The target was molybdenum cofactor guanylyltransferase from Belliella.

Target sequence: MDPKSIEAFILAGGKSSRMGEDKGLVKILGKAMVQHLIEKLNHLHIPCNIISNKANYKHFESPCFEDIIENRGPLGGLFTALSFSQKKHILLLSCDIPLIPIQALTYLLDKSLEQRINVSSIAGRYNPLFAIYPTSVLEMIVTCLRSNKLKMQDFIKKSIHQEIPLDKLVAPSPFLFTNFNSKKDLEIIPSGLVL

Starting minibinder sequence: MLKIKISDDITAYGFVKDSEEKSKIKDYKLVGKPKVYSSEDFVIIYGELKKDGESPKLVYLVPKSKNPKLLKEVEENAEEIMKKFIEILKKEQ

Predicted complex (target, then binder):
């Protein structure tokens, strides 16, 4: 899939974080988690947008959007992304995986097919927040939001989709695919690491 | 995307989606009554726009209010509000 035919939306807001502040603003290796992702997307020439209900994200060089349907988790964020986007497909990212390598982004794009969900996986587990979504899923999202069926994996499994395994990219550098969900997860960062 | 004012306490986000990146609706007409999807804290109104010989386009309205009870007023008037939004959107194109 051509990087110029999509745009990215970073889900940066979340009330469930136990990091003592907004998760996307926590610094890893001297940069905010969201900034790590913005820089990689800019390098690939993928337009980048942030979904957050906090004004603190307006200081980044990416447009920031608030959820238009509140309190519906990542599925609400996906609805907002597809509502604002003028592209046929969007790349949805969580700020939880800030160290994801550029090679994983290009691999996802290269394997992605049109008019379906293209979901990354590791060891057969889908990551709905490292995936490409077509605008055509909006109607199904609305149905799920109304019925409060918010599990992203269930939504993907009942949609037309392709799994894109990342296992070969993970094996040589598993650290780069770390999900940072709490302050304990920050302790795994090597103290001398230079990117 | 357009943000429109419905009343002093109610705004709405309105947008059109189809298989094209830039959607023009000038010659399209709303078909049937718009559908309303509601929960206790949100309402989504959507309708279908058609033009002979073309693929249909979907139009969405998401009203917002600090007082969710006011969203019932929008739900009850969904068809009128959707028609007004479509008129506004055509003028903006």
């Amino acid at each position: 899939m051509d990087p110029k035919s999509i745009e990215a939306f970073i889900l940066a807001g979340g009330k469930s974080s136990r990091m003592g502040e907004d998760k996307g603003l926590v610094k890893i290796l001297g940069k905010a988690m969201v900034q790590h992702l913005i820089e990689k997307l800019n390098h690939l020439h993928i337009p980048c947008n942030i979904i957050s209900n906090k004004a603190n994200y307006k200081h980044f060089e990416s447009p920031c959007f608030e959820d238009i349907i509140e309190n519906r988790g990542p599925l609400g964020g996906l609805f907002t992304a597809l509502s604002f986007s003028q592209k046929k497909h969007i790349l949805l990212l969580s700020c939880d995986i800030p160290l994801i390598p550029i090679q994983a982004l290009t691999y996802l794009l290269d394997k992605s097919l049109e008019q379906r969900i293209n979901v990354s996986s590791i060891a057969g587990r889908y990551n709905p927040l490292f995936a490409i979504y077509p605008t055509s899923v909006l109607e199904m999202i609305v149905t799920c939001l109304r019925s409060n069926k918010l599990k992203m994996q269930d939504f993907i499994k009942k949609s037309i989709h392709q799994e894109i395994p990342l296992d070969k990219l993970v094996a040589p550098s598993p650290f780069l695919f770390t999900n940072f969900n709490s302050k304990k997860d920050l302790e795994i960062i090597p103290s001398g690491l230079v990117l | 995307m357009l943000k429109i004012k419905i009343s002093d306490d109610i705004t709405a986000y309105g947008f059109v989606k189809d298989s094209e990146e830039k959607s023009k609706i000038k010659d399209y007409k709303l078909v049937g009554k718009p559908k309303v999807y509601s929960s206790e804290d949100f309402v989504i109104i959507y309708g279908e726009l058609k033009k002979d010989g073309e693929s249909p386009k979907l139009v969405y309205l998401v009203p917002k209010s600090k007082n969710p009870k006011l969203l019932k007023e929008v739900e009850e008037n969904a068809e009128e509000i959707m028609k007004k939004f479509i008129e506004i959107l055509k003028k903006e194109q």

All structures and effects on binding described here were predicted by computation, not measured.

## Mutant 1: I44->Y

Binder I44, on strand 4, packed against the target's I69, F79 and V142. With tyrosine there, predicted affinity was far lower than for the starting design, which remained the current lead. No reliable binding pose emerged, probably because this hydrophobic patch had no room for a large ring with a polar tip.

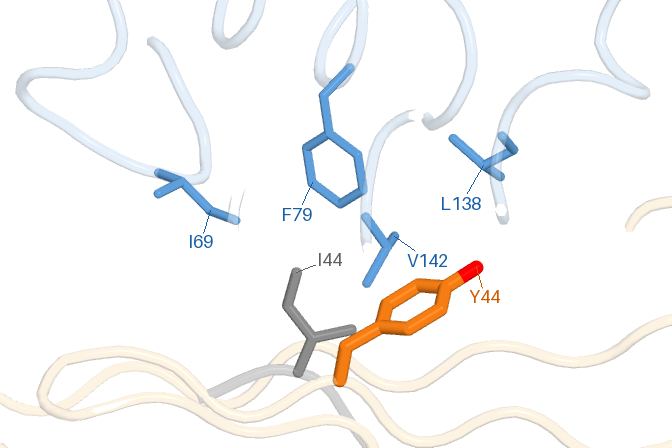
I44->Y near target I69, F79, L138 and V142, with the old side chain in gray, the new one in orange and target residues in blue. The close-ups each come from a single predicted structure, whose polar contacts are dashed; the text goes by what most predictions agree on, which may be fewer bonds.

## Mutant 2: K17->D, Y37->E, D41->Y, V62->M

Binder K17 hydrogen-bonded to the target backbone at L82, S83 and S85. Binder Y37 lay against target V142 and R146, D41 formed a salt bridge with target R72, and V62 touched target F79. Together, the substitutions lowered predicted affinity sharply and were discarded. The complex could not be modelled with confidence. Losing hydrogen-bond donors, a ring and a charge pair could each have mattered.

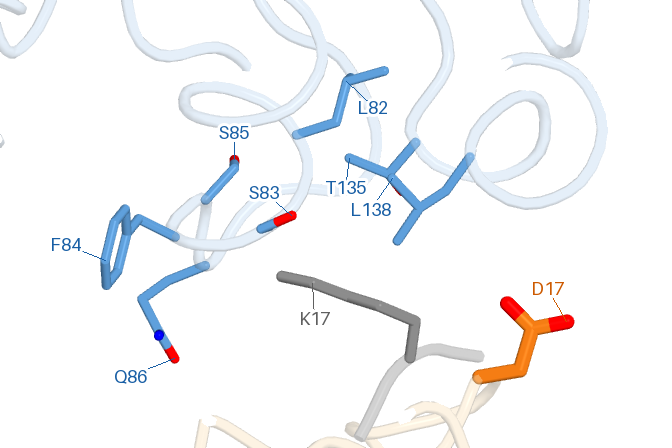
K17->D with target L82, S83, F84, S85, Q86, T135 and L138.

## Mutant 3: F15->S

On strand 2, binder F15 rested against S83 in a target helix. Predicted affinity was lower with serine, so F15 stayed. The serine hydrogen-bonded to the backbone of target S83, while binder K64 lost its bond to the backbone of target I68. A small polar group apparently could not replace the ring's packing.

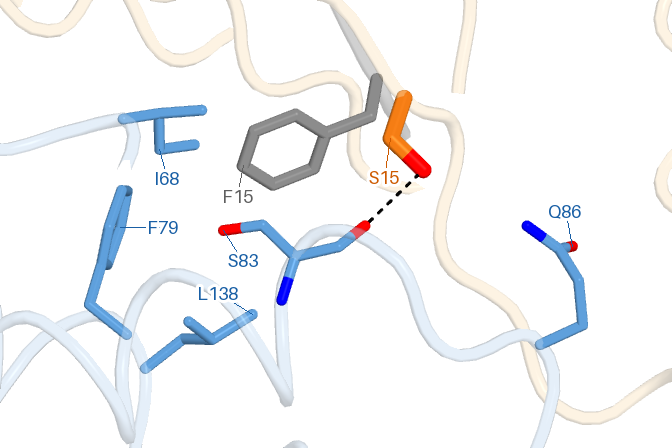
F15->S with target I68, F79, S83, Q86 and L138.

## Mutant 4: K17->Y

Besides its backbone hydrogen bonds, binder K17, on strand 2, packed against target S83, T135 and L138. Tyrosine gave a much lower predicted affinity and was rejected. There was no dependable pose. Lysine's flexible chain and positive tip likely suited the backbone carbonyls at the end of the target helix in a way that a rigid, neutral ring could not.

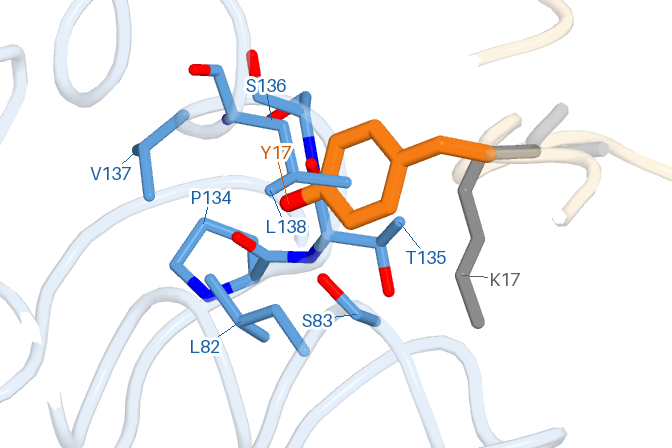
K17->Y laid onto the earlier design's pose, with target L82, S83, T135, L138 and nearby residues.

## Mutant 5: E21->G

E21, in a binder loop, only grazed target Q86 and K87. Predicted affinity was higher with glycine, and this mutant became the current lead.

G21 brushed the same residues and target T135. Binder E20 gained a salt bridge with target K88, while binder F15 and Y60 reached target F79 and V142, respectively. Hydrogen bonds from binder K17 to target S83 and binder S19 to target K88 were lost. Glycine's flexibility may have let the loop settle differently.

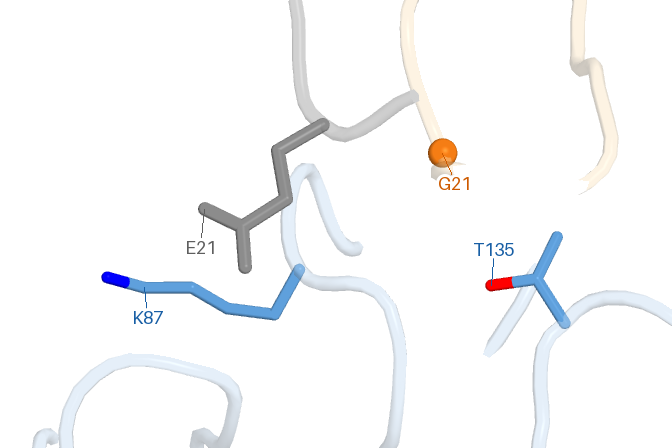
E21->G with target K87 and T135, the old binder laid onto the new pose.

## Mutant 6: P63->A

Binder P63, on strand 5, had no lasting contact with the target. Alanine raised predicted affinity and was carried forward in the current lead.

A63 made no steady contact either. Binder K3 and Y13 gained polar contacts with target E66, and binder K17 regained its bond to target S83, although binder Y13, F42 and Y60 lost some packing. Proline lacks a backbone NH and fits strands poorly, so replacing it may have steadied the strand carrying binder V62 and K64.

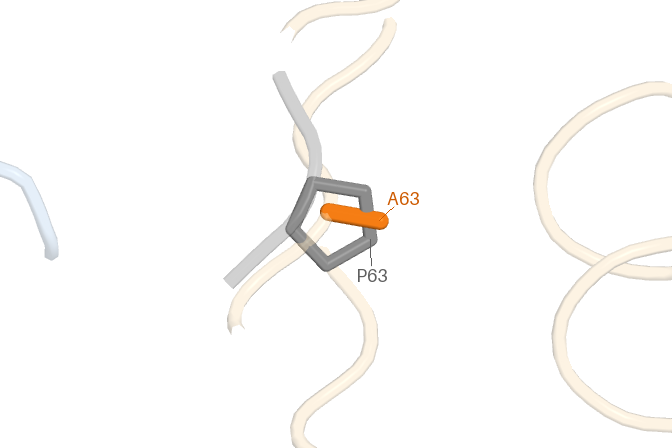
P63->A, with no target residue close enough to be drawn.

## Mutant 7: D8->E

D8 sat in a binder loop without steadily touching the target. Predicted affinity was about the same with glutamate, and the current lead was kept. E8 also stayed clear of the target, so the longer acid likely had nothing to gain.

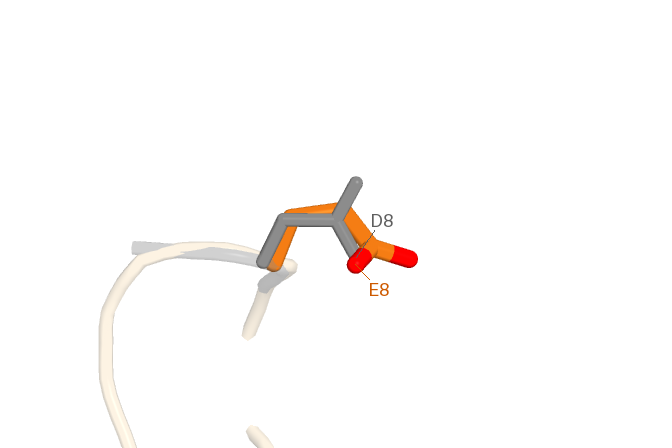
D8->E, with no target residue within drawing range.

## Mutant 8: I10->L, S19->L, K22->S, Y46->V

Binder I10 and K22 had no steady target contacts, and loop residue S19 only brushed target K88. Binder Y46, on strand 4, packed against target E139 and V142. The combination had a higher predicted affinity and took over as the current lead.

L10 and S22 remained out of contact, while L19 grazed target Q86 and V46 grazed target E139. Binder Y37 now packed against and hydrogen-bonded to that glutamate, and binder F15 traded target F79 for L138. The contacts with target E66 disappeared. The smaller valine may have made room for Y37, but no substitution was tested alone, so none could be credited.

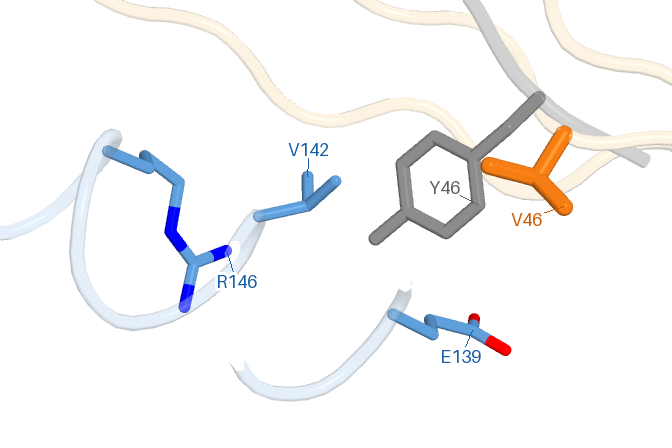
Y46->V with target E139, V142 and R146.

## Mutant 9: L58->S

Binder L58, on strand 5, made only glancing contact with target E139. Serine left predicted affinity essentially unchanged and was not adopted. S58 had no steady contact, suggesting that the leucine's light touch had contributed little.

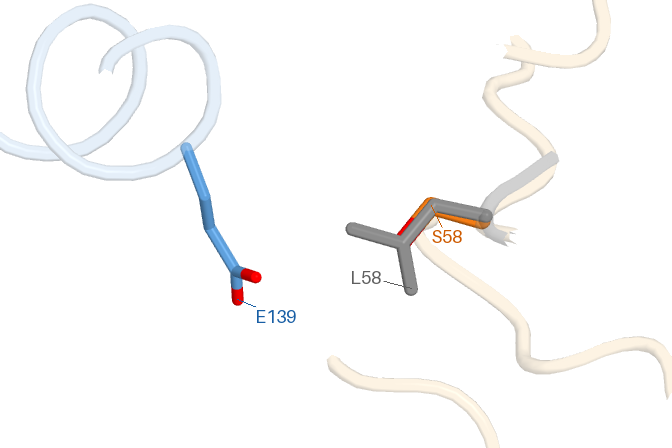
L58->S with target E139.

## Mutant 10: V16->S

Binder V16, between F15 and K17 on strand 2, just brushed target Q86. Predicted affinity fell steeply with serine, and valine was retained.

S16 had no steady target contact, and the pose shifted. Packing was lost between binder F15 and target L138, binder Y37 and target E139, and binder I44 and target F79. Valine favors strands, so it probably supported the fold that presented these side chains.

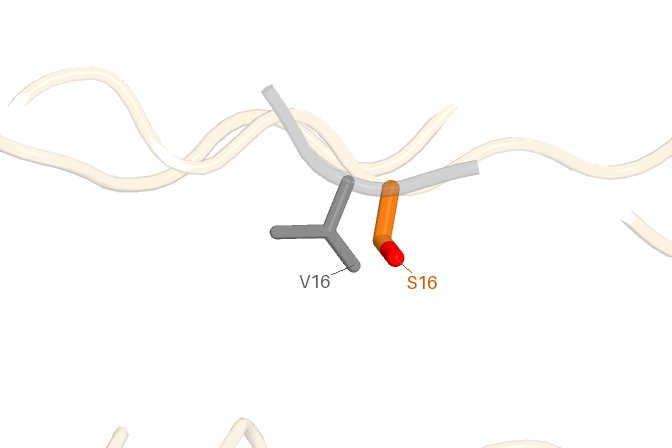
V16->S, with no target residue near enough to be shown.

## Mutant 11: K17->T, L19->N, D41->K, F42->K

Binder K17 bonded to the target backbone at L82, S83 and S85, L19 grazed target Q86, and D41 paired with target R72. Binder F42, on strand 4, packed against target I69, L145 and R146. This set was dropped, as predicted affinity was far below the current lead's.

No credible pose was found. Threonine was probably too short to make K17's bonds, and the new lysines may have been repelled by the target's arginines, but these effects could not be separated.

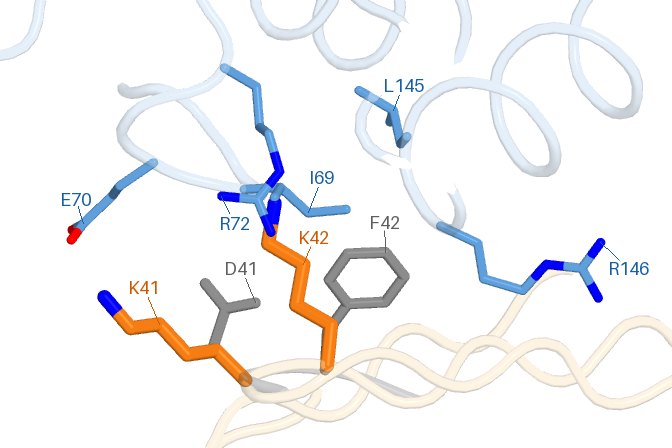
F42->K and D41->K laid onto the earlier design's pose, with target I69, E70, R72, L145 and R146.

## Mutant 12: F15->L, K35->F, Y37->F, F42->Y

Binder F15 touched target S83 and L138, and F42 touched target I69, L145 and R146. On strand 3, binder K35 formed a salt bridge with target E139, while Y37 hydrogen-bonded to it and lay along target V142, T143 and R146. Predicted affinity was much lower, and the current lead stood.

The binder could not be placed reliably. Removing both K35's charge and Y37's hydroxyl may have left target E139 without polar partners, though the other substitutions could also have contributed.

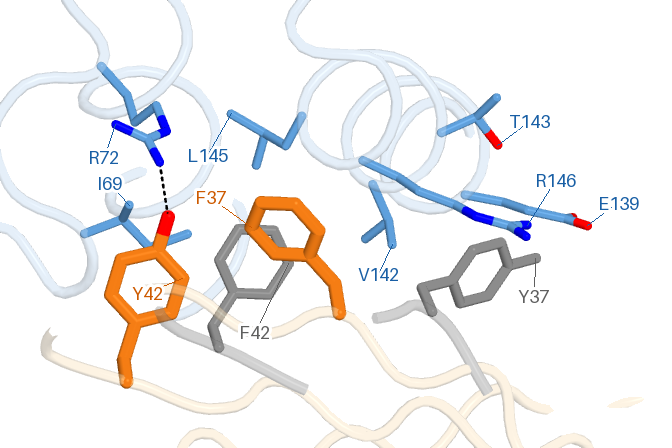
Y37->F and F42->Y with target I69, R72, E139, V142, T143, L145 and R146.

## Mutant 13: D41->E

D41, in a binder loop, formed a salt bridge with R72 in a target loop. Glutamate made no real difference to predicted affinity and was not kept. E41 preserved the bridge, although binder K64 lost its own with target E70. Either acid seemed able to reach the flexible arginine.

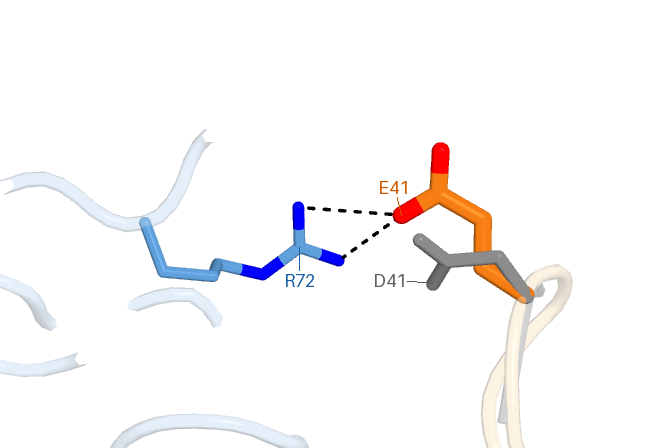
D41->E with target R72.

## Mutant 14: A63->V

Binder A63 had no persistent target contact. With valine, predicted affinity held about level, so alanine stayed. V63 also made no steady contact, consistent with the idea that the earlier gain came from removing proline.

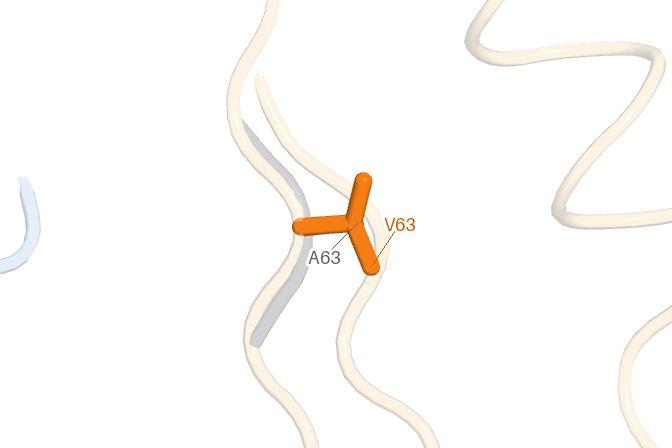
A63->V, with no target residue close enough to appear.

## Mutant 15: M1->Y

The binder's N-terminal M1 packed against target S83 and F84. Tyrosine lowered predicted affinity and was set aside.

Y1 kept only the F84 contact. Binder Y13 and K17 gained packing on target F84 and S83, respectively, but binder K64 lost its salt bridge with target E70. Flexible, nonpolar methionine may simply have fitted this surface better.

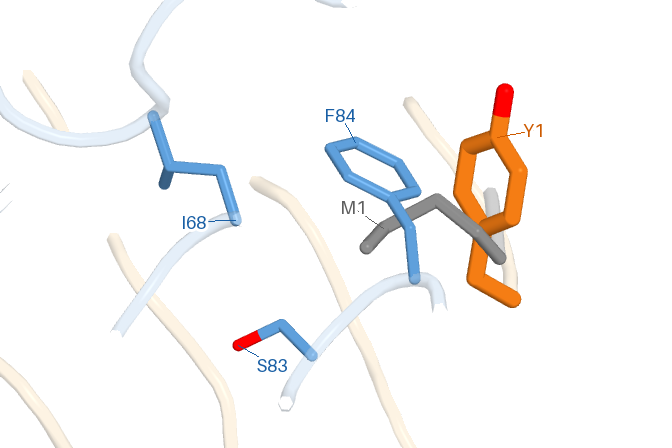
M1->Y with target I68, S83 and F84.

## Mutant 16: M1->E, D18->N, L19->K, D41->W

Binder M1 lay against target S83 and F84, and D41 paired with target R72. In the binder's loop after strand 2, D18 grazed target K88 and T135, and L19 grazed target Q86. The mutant's predicted affinity was far lower, leaving the current lead in place.

The pose moved. E1 packed only on target F84, N18 lost contact, K19 brushed target K88, and W41 lay against target R72 without a salt bridge. Binder F15 gained packing on target F79 as I44 lost it, and binder Y37 lost packing on target E139 and T143. The missing charge pair was one plausible cause among several.

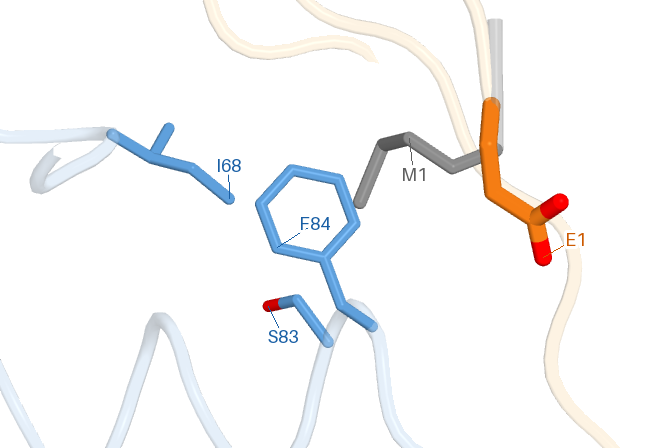
M1->E with target I68, S83 and F84.

## The final design

Mutant 8 was the best overall, carrying I10->L, S19->L, E21->G, K22->S, Y46->V and P63->A. Its predicted affinity was far higher than the starting design's, and its interface was modelled with confidence.

Final sequence: MLKIKISDDLTAYGFVKDLEGSSKIKDYKLVGKPKVYSSEDFVIIVGELKKDGESPKLVYLVAKSKNPKLLKEVEENAEEIMKKFIEILKKEQ

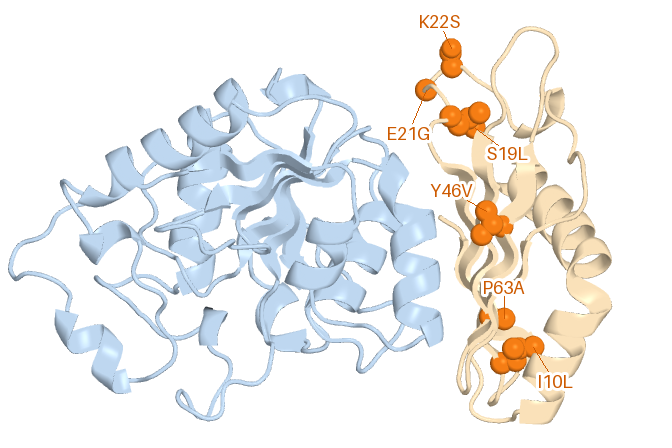
The final complex, with the target in pale blue, the binder in pale orange and side chains that differ from the start as orange spheres.

## What the target wants

The predictions favored nonpolar side chains on the binder's strands, covering target I68, I69, F79, L138, V142 and L145. Binder I44 and V62 supplied compact aliphatic groups, and Y13, F15, F42 and Y60 supplied rings. Methionine at binder position 1 suited target S83 and F84.

Around this patch, the best models paired binder K17 with the target backbone at L82, S83 and S85, and binder K35 and Y37 with target E139. An acid at binder position 41 met target R72, and binder K64 met target I68 and E70. Support for positions 35, 37, 42 and 62 came only from contacts and combined substitutions, and positions 13, 60 and 64 were never varied.

The predictions disfavored tyrosine at binder positions 1, 17 and 44, and serine at 15 and 16. Every mutant lacking K17 or the acid at 41 fared much worse, although the acid was only removed alongside other substitutions. The gains came from leaving the main contact residues intact and adjusting their surroundings, notably with glycine at loop position 21 and the removal of proline from strand 5.